User: The target is chorismate mutase from Actinoplanes: MSAETTTKMDQNTGAAEPLAAEEIRAIRERIDEIDQQIIDLWQERARLSQTVGKTRMASGGTRLVLSREREIVERFREALGPDGAQVALMILRAGRGPL
The starting design is an antibody Fv: VH: QVQLQESGPGLVKPSETLSLTCTVSGGSISSRNVELTWIRQSPGKGLEWIGHIHNGETIRYNPSLKSRLTISIDTSKTQFSLKLSSVTAADTAIYYCVREDFYEDETIWGQGTMVTVSS VL: DIQMTQSPSSLSASVGDRVTITCQASQDVLIWVNWYQQKPGKAPKLLIYDADNLQTGVPSRFSGSGSGTDFTFTISSLQPEDIATYFCQHEIEVPEAFGGGTKVEIK

Folding the sequences together gives this model.
């Protein structure tokens, strides 16, 4: 009985608390990775969109380009809720390049 | 070359359903670059966006009307339609249909049709 | 819903005058604001799309500018045929609301 009590306290105390703290740390590390992926994808998207924008300006398809961007805003709003439209606006501004 | 014509009853009784059709000639109504819209105009509310069919696929409604409103498309007749149920005097307006073609850079409005809701 | 507040509600100016009309959106609409002209008994006619793009066939005295929430429509030299009511509209989300209109008259 004494040996079982000591073992249960060691197992219970050590295993439960360190695993919970490490699980939180692992989740935060994954969030940091995701944040970096979002940043990288944002920058890649901006470069690609600026390349496409130069081609379309040369071809004169302004109204079609702007209508497609409006569709992107609605897609983000539908997927991410009201704040998604604001995210889309920022992404589209980045795709146009410097002011 | 693209023309839009609204048709339907000019007088509708309260609590009944307002039904309008827009006939489009000389252009597509279902292509990805086309948006078809209903708009109304009244002295009390000015110009009011009712709803649209976006790119031949997605139908969206003004939230203030959504519970009473149906917009539909008939590609075989090149028509799109508006039904507004349970009408009141507040629905009295000139109703316009509109076709936008973003590729051809073209926006065409119908002439408008007056709808009066009255006993 | 996003409201479009248009001002002034009416104005009177002389032929040759510069006329300016403004619209303010209650939320950021980026560039998706159109301007329309409506003459009595007629449907609205699109003049400017997406803030500053002149619709094909529209005289160059008409122009638009702005982004975000503040938009301006300008007639550089008012002509007698420009007597009309002018409306702004946003298209960023449903409902794609219109401003209240500005009636333009000649003195």
How does it sit on the target?

Model: All structures and binding changes here are computed predictions, not observations. Numbering runs sequentially along each chain.

Target R63 is surrounded by heavy-chain E100, F102, D105 and T107 and light-chain Y49 and Q55. Heavy-chain CDR-H1 and CDR-H2 reach target R68 and E71. Light-chain CDR-L1 lies against a patch including target L66, V73 and L89, while light-chain E91 and E93 form salt bridges with target R70 and R77.

User: Would light-chain Y49M hurt the binder's grip?

Model: Yes, predicted binding is far weaker. This framework tyrosine rests against target R63, and methionine may support that arginine poorly in this pose. The variant cannot be placed reliably, so its contacts are unknown.

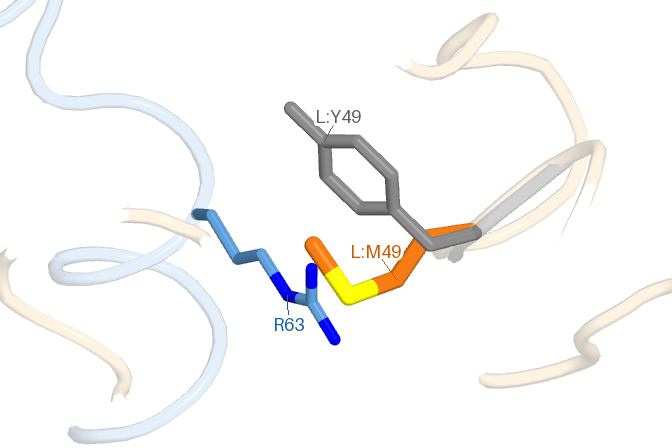
Light-chain Y49M is overlaid on the parent's pose near target R63, with the old side chain gray, the new one orange and the target blue. Each close-up shows one of several predicted models, with close polar atoms joined by dashes; the discussion ignores those that don't recur across predictions.

User: Should heavy-chain R32S be considered a downgrade?

Model: Yes, a predicted downgrade. The arginine lies against target R68, despite their like charges, and pairs with target E71. Serine cannot keep that salt bridge, a plausible cost, though the new pose is uncertain.

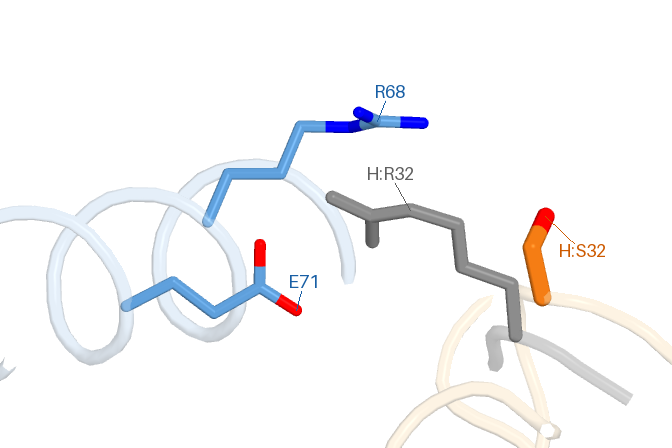
Heavy-chain R32S appears beside target R68 and E71.

User: Up, down or flat: how does heavy-chain R32W affect binding?

Model: Down, sharply, in the prediction, with no dependable pose. Tryptophan offers bulk but no charge for target E71. As with serine, relieving repulsion from target R68 apparently fails to repay the loss.

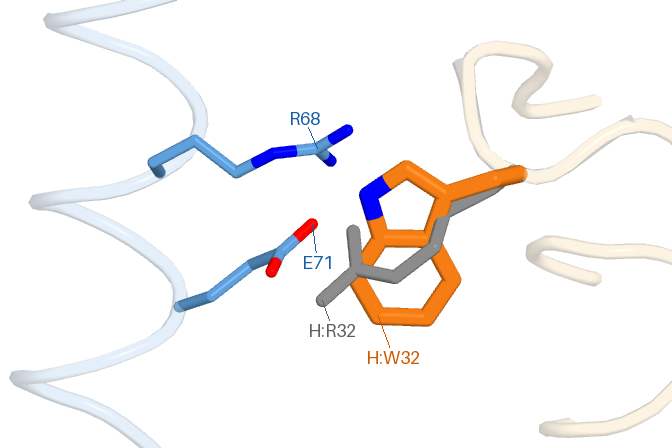
Heavy-chain R32W is overlaid on the parent's pose near target R68 and E71.

User: Would heavy-chain D105L + light-chain L30Y weaken the grip?

Model: Yes, it is expected to weaken greatly. The first swap removes a salt bridge to target R63, and the second enlarges a side chain touching target L89. The pose is unresolved, and either could be responsible.

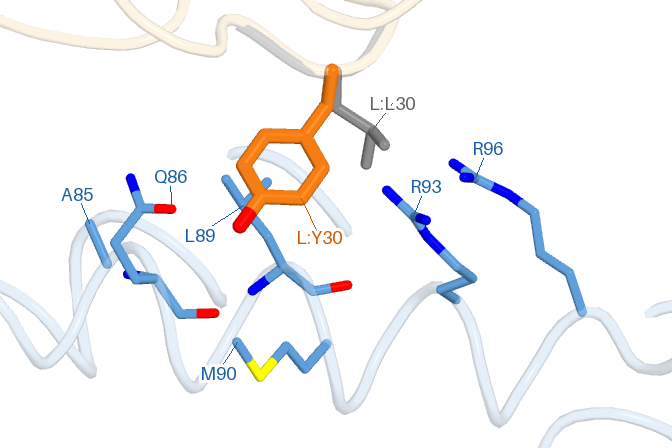
Light-chain L30Y is overlaid on the parent's pose near target L89, R93 and R96.

User: Is heavy-chain D105A, alone, a downgrade?

Model: Yes, a large predicted downgrade. The aspartate sits against target R63 and balances its charge, which alanine cannot do. No reliable pose emerges, but this single swap suggests that the acid matters.

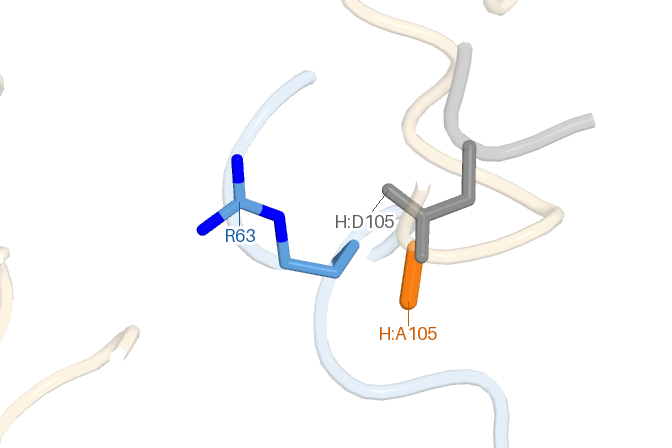
Heavy-chain D105A appears beside target R63.

User: Up, down or flat for heavy-chain Y103L + light-chain Y49Q?

Model: Far down, as modelled. In the parent, heavy-chain Y103 only grazes target L64, while light-chain Y49 leans on target R63. With both rings removed together and no trustworthy pose, the loss cannot be assigned to either.

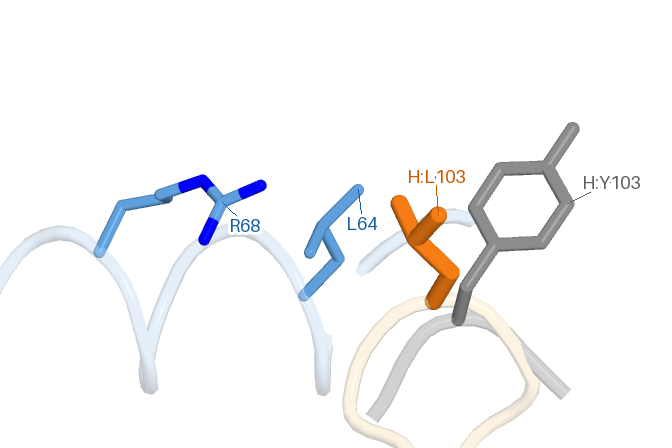
Heavy-chain Y103L is overlaid on the parent's pose near target L64 and R68.

User: Would light-chain I31V hurt binding?

Model: Yes, computed binding weakens. In the starting pose, isoleucine makes a nonpolar contact with target L66. Valine is a carbon shorter and may reach less well, although its placement is uncertain.

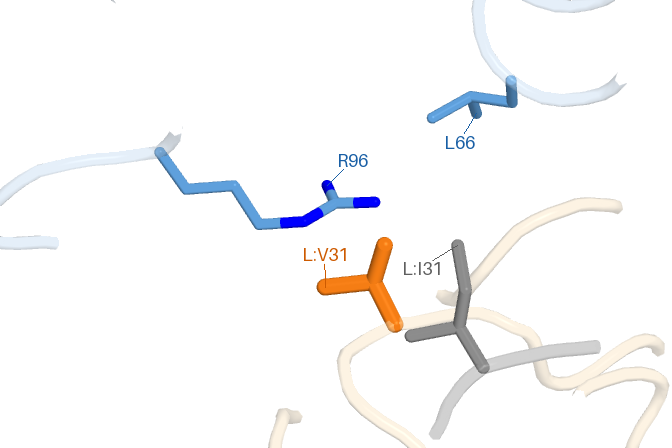
Light-chain I31V appears with target L66 and R96.

User: Is heavy-chain R60I + light-chain I31E a step down from the parent?

Model: Yes, a predicted step down. Heavy-chain R60 only brushes target E74, and the light-chain swap puts a charge where isoleucine meets target L66. That mismatch could matter, but the pose is unsettled and the two effects cannot be separated.

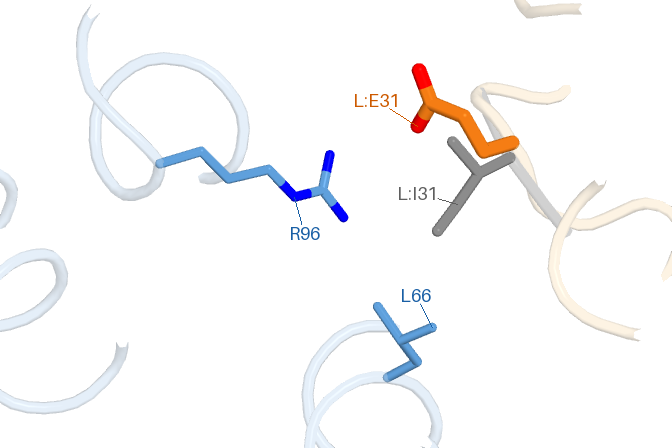
Light-chain I31E is overlaid on the parent's pose near target L66 and R96.

User: Up, down or flat for light-chain E91Q + E93W?

Model: Up, by a large predicted margin, and this variant becomes the parent. Salt bridges to target R70 and R77 give way to different contacts. Light-chain Q91 hydrogen-bonds to target R63 and touches L66, while light-chain W93 covers target V73, A85 and L89, a nonpolar patch suited to its ring.

The pose also shifts. Heavy-chain H54 moves from target E71 to S67, heavy-chain F102 gains target L66, and heavy-chain N33 loses its hydrogen bond to target R68. Burying more nonpolar surface may explain the gain, but neither swap earns the credit alone.

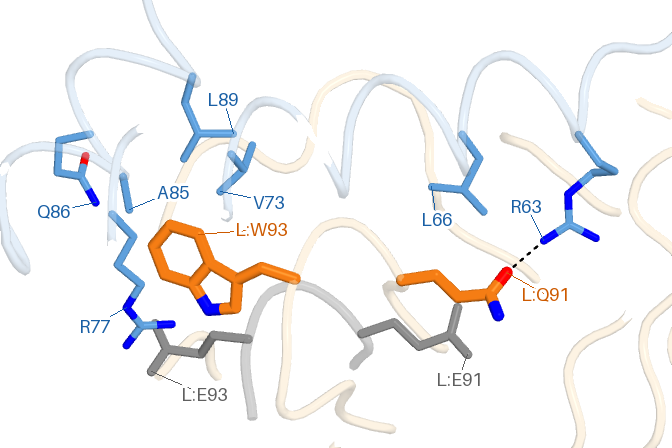
Light-chain E91Q + E93W appears with target R63, L66, V73, R77, A85 and L89.

User: Would light-chain I31E hurt this new parent's grip?

Model: No, it is predicted to improve it, and the swap is carried forward. In the shifted pose, isoleucine only skims target R96, whereas glutamate forms a salt bridge with it. Light-chain S67 also gains a hydrogen bond to target R93. The earlier loss with this swap involved another parent and a second change, and either could explain the difference.

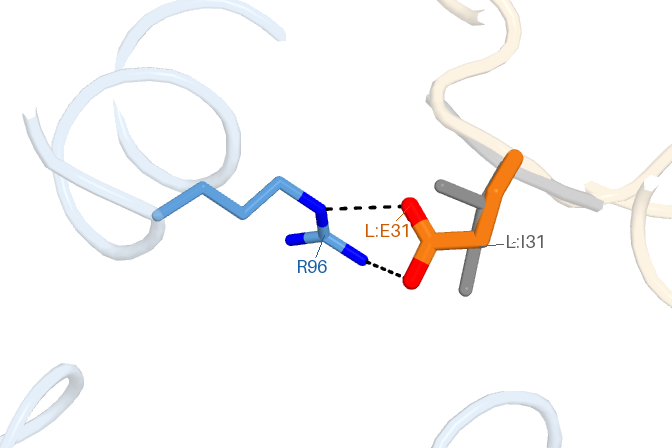
Light-chain I31E appears beside target R96.

User: Should heavy-chain F102W + Y103L count as a downgrade?

Model: Yes, a modelled downgrade. Tryptophan meets the same target residues as phenylalanine: R63, L66, S67 and R70. Leucine keeps only a faint version of tyrosine's contact with target L64, and light-chain I92 loses target V73. The variant seems to give up packing without finding new partners.

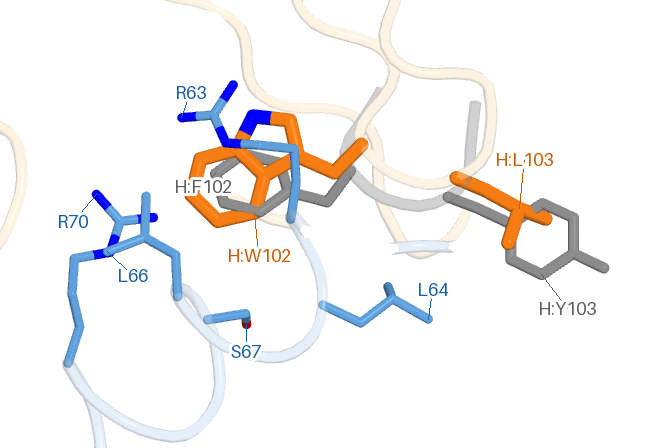
Heavy-chain F102W + Y103L appears with target R63, L64, L66, S67 and R70.

User: Up, down or flat for heavy-chain E35Y + light-chain L30Y?

Model: Down, steeply, by prediction. Heavy-chain E35 forms a salt bridge with target R70, which tyrosine hardly contacts. Light-chain Y30 gains a hydrogen bond to target R96 but gives up leucine's contacts with target L89 and L92. Nearby, light-chain W32 trades target V65 and E69 for R70. Lost charge pairing and lost nonpolar contact could both contribute.

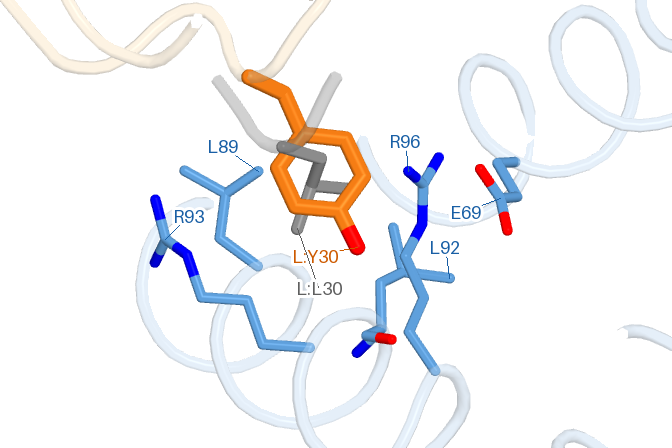
Light-chain L30Y appears with target E69, L89, L92, R93 and R96.

User: Would light-chain Y49Q + W93M loosen the grip?

Model: No, predicted binding improves, making this the parent. Glutamine lies against target R63 as tyrosine does. Methionine keeps target V73 but drops tryptophan's contacts with target R77, A85 and L89, and light-chain D50 loses a hydrogen bond to target T62. These contacts do not explain the gain.

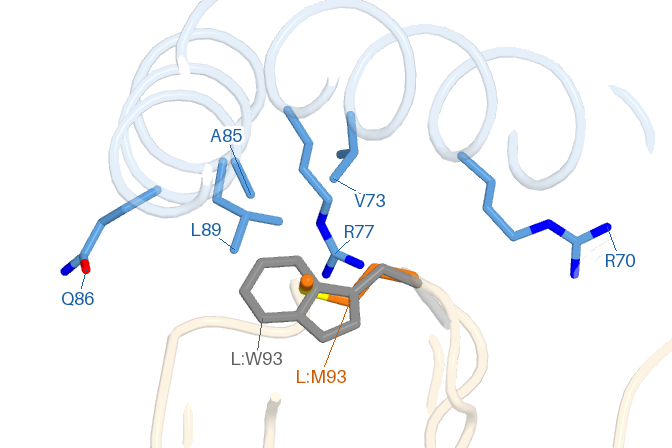
Light-chain W93M appears with target V73, R77, A85 and L89.

User: Is light-chain Q27G a downgrade?

Model: No, essentially a lateral move in the prediction, so the parent stays. Glutamine only grazes target Q86 and L89, and glycine makes no lasting contact. There seems to be little to lose at this edge of the interface.

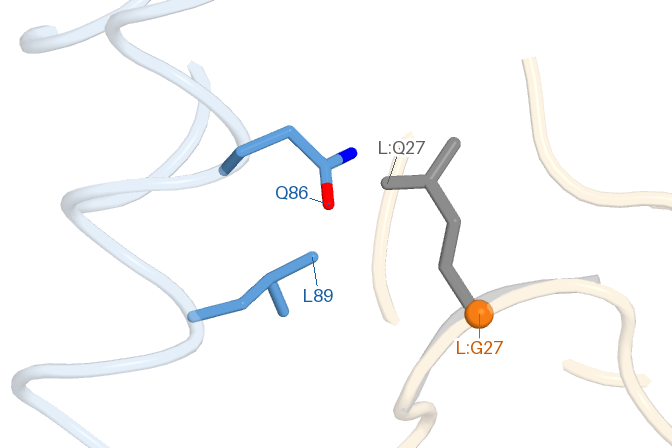
Light-chain Q27G appears beside target Q86 and L89.

User: Up, down or flat for light-chain D28K + I92Y?

Model: Down, with a large computed loss. Light-chain D28 pairs with target R93, so lysine could turn attraction into repulsion. Light-chain I92 fits against target E69, V73 and L89, where tyrosine may be too bulky. Without a reliable pose or separate swaps, both ideas remain tentative.

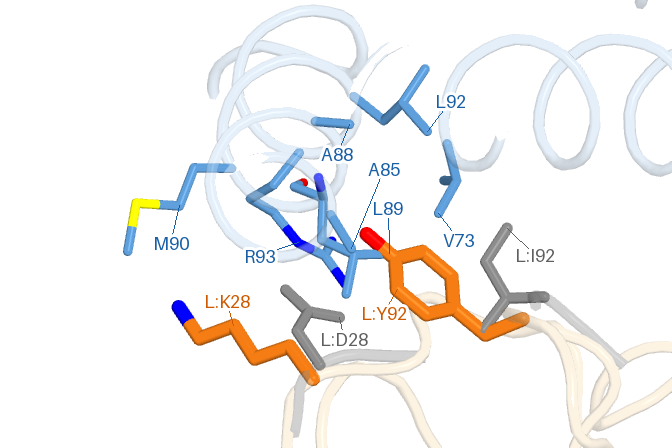
Light-chain D28K + I92Y is overlaid on the parent's pose near target V73, L89 and R93.

User: Would light-chain D50Y hurt binding?

Model: Yes, binding is expected to weaken. Aspartate touches target T62 and forms a salt bridge with target R63. Tyrosine instead meets target L66 and hydrogen-bonds to target R96. Although further contacts appear elsewhere, heavy-chain F102 loses target L66, and the exchange apparently fails to replace the acid beside target R63.

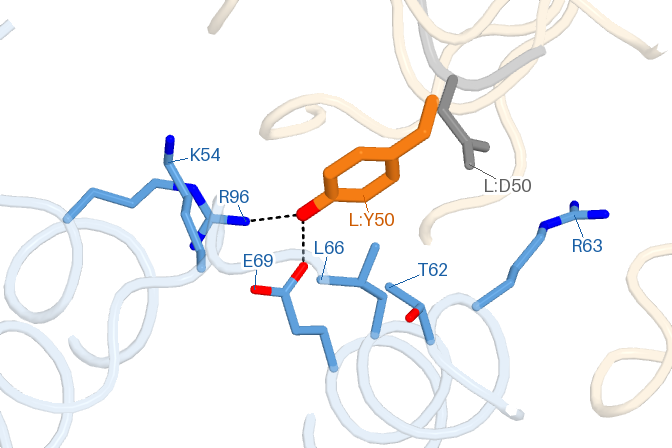
Light-chain D50Y appears with target T62, R63, L66 and R96.

User: Should light-chain Q91A + M93L be considered a downgrade?

Model: Yes, a predicted downgrade. Alanine loses glutamine's hydrogen bond to target R63 and scarcely reaches target L66, while leucine makes lighter contact with target V73 than methionine does. Light-chain I92 gains target R70, but both swapped positions seem to fit more loosely.

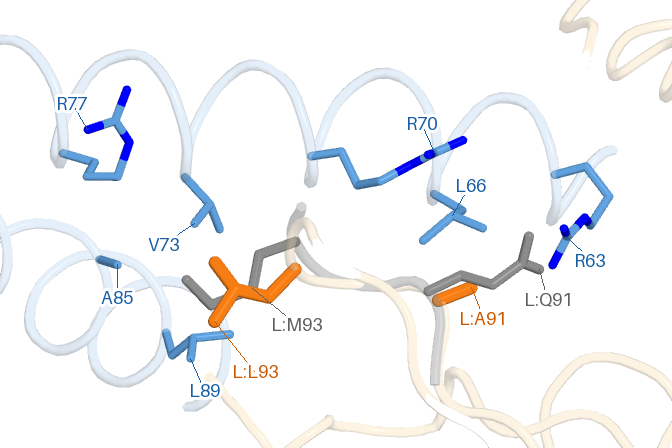
Light-chain Q91A + M93L appears with target R63, L66, R70, V73 and A85.

User: Up, down or flat for light-chain E31Q + W32T?

Model: Far down, as computed. Glutamine reduces the salt bridge with target R96 to a hydrogen bond. Threonine retains target L66 but loses tryptophan's contacts with target T62 and V65 and its hydrogen bond to target E69. Both the charge and the broad ring plausibly matter, though their shares are unknown.

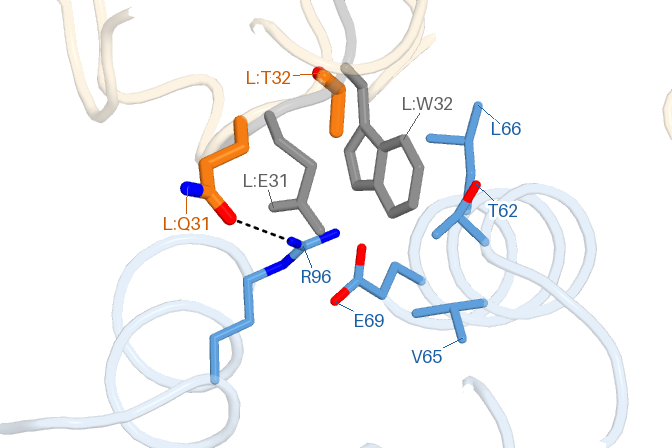
Light-chain E31Q + W32T appears with target T62, V65, L66, E69 and R96.

User: Which design is best overall?

Model: The best carries light-chain I31E + Y49Q + E91Q + E93M, with the heavy chain unchanged. It is predicted to bind far better than the start, and its interface is modelled with confidence.

Its sequence is: VH: QVQLQESGPGLVKPSETLSLTCTVSGGSISSRNVELTWIRQSPGKGLEWIGHIHNGETIRYNPSLKSRLTISIDTSKTQFSLKLSSVTAADTAIYYCVREDFYEDETIWGQGTMVTVSS VL: DIQMTQSPSSLSASVGDRVTITCQASQDVLEWVNWYQQKPGKAPKLLIQDADNLQTGVPSRFSGSGSGTDFTFTISSLQPEDIATYFCQHQIMVPEAFGGGTKVEIK

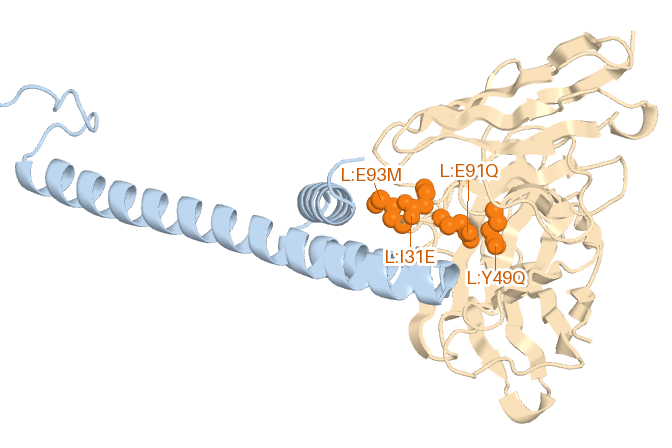
The whole final complex shows the target in pale blue, the binder in pale orange and the side chains that differ from the start as orange spheres.

User: What does this target want from a binder?

Model: The predictions favor acids facing its arginines. Target R63 pairs with heavy-chain E100 and light-chain D50, with heavy-chain D105 alongside and neutral, polar contacts from light-chain Q49 and Q91. Target R70 pairs with heavy-chain E35 and light-chain E96, while target R93 and R96 pair with light-chain D28 and E31, respectively.

They also favor fitted nonpolar contact between those charges. The aromatic rings of heavy-chain F102 and Y103 and light-chain W32 cover the target stretch from T62 to S67. Light-chain L30, I92 and M93 supply nonaromatic side chains for target V73, L89 and L92. Not every salt bridge is worth keeping, since light-chain positions 91 and 93 fare better as glutamine plus a hydrophobic residue than as two acids.

The predictions argue against removing the acids near target R63 and, at least in the starting pose, against replacing heavy-chain R32. With less certainty, because the swaps come in pairs, they also disfavor a positive charge facing target R93, tyrosine at light-chain 30 or 92, and smaller side chains in place of light-chain W32 or Q91.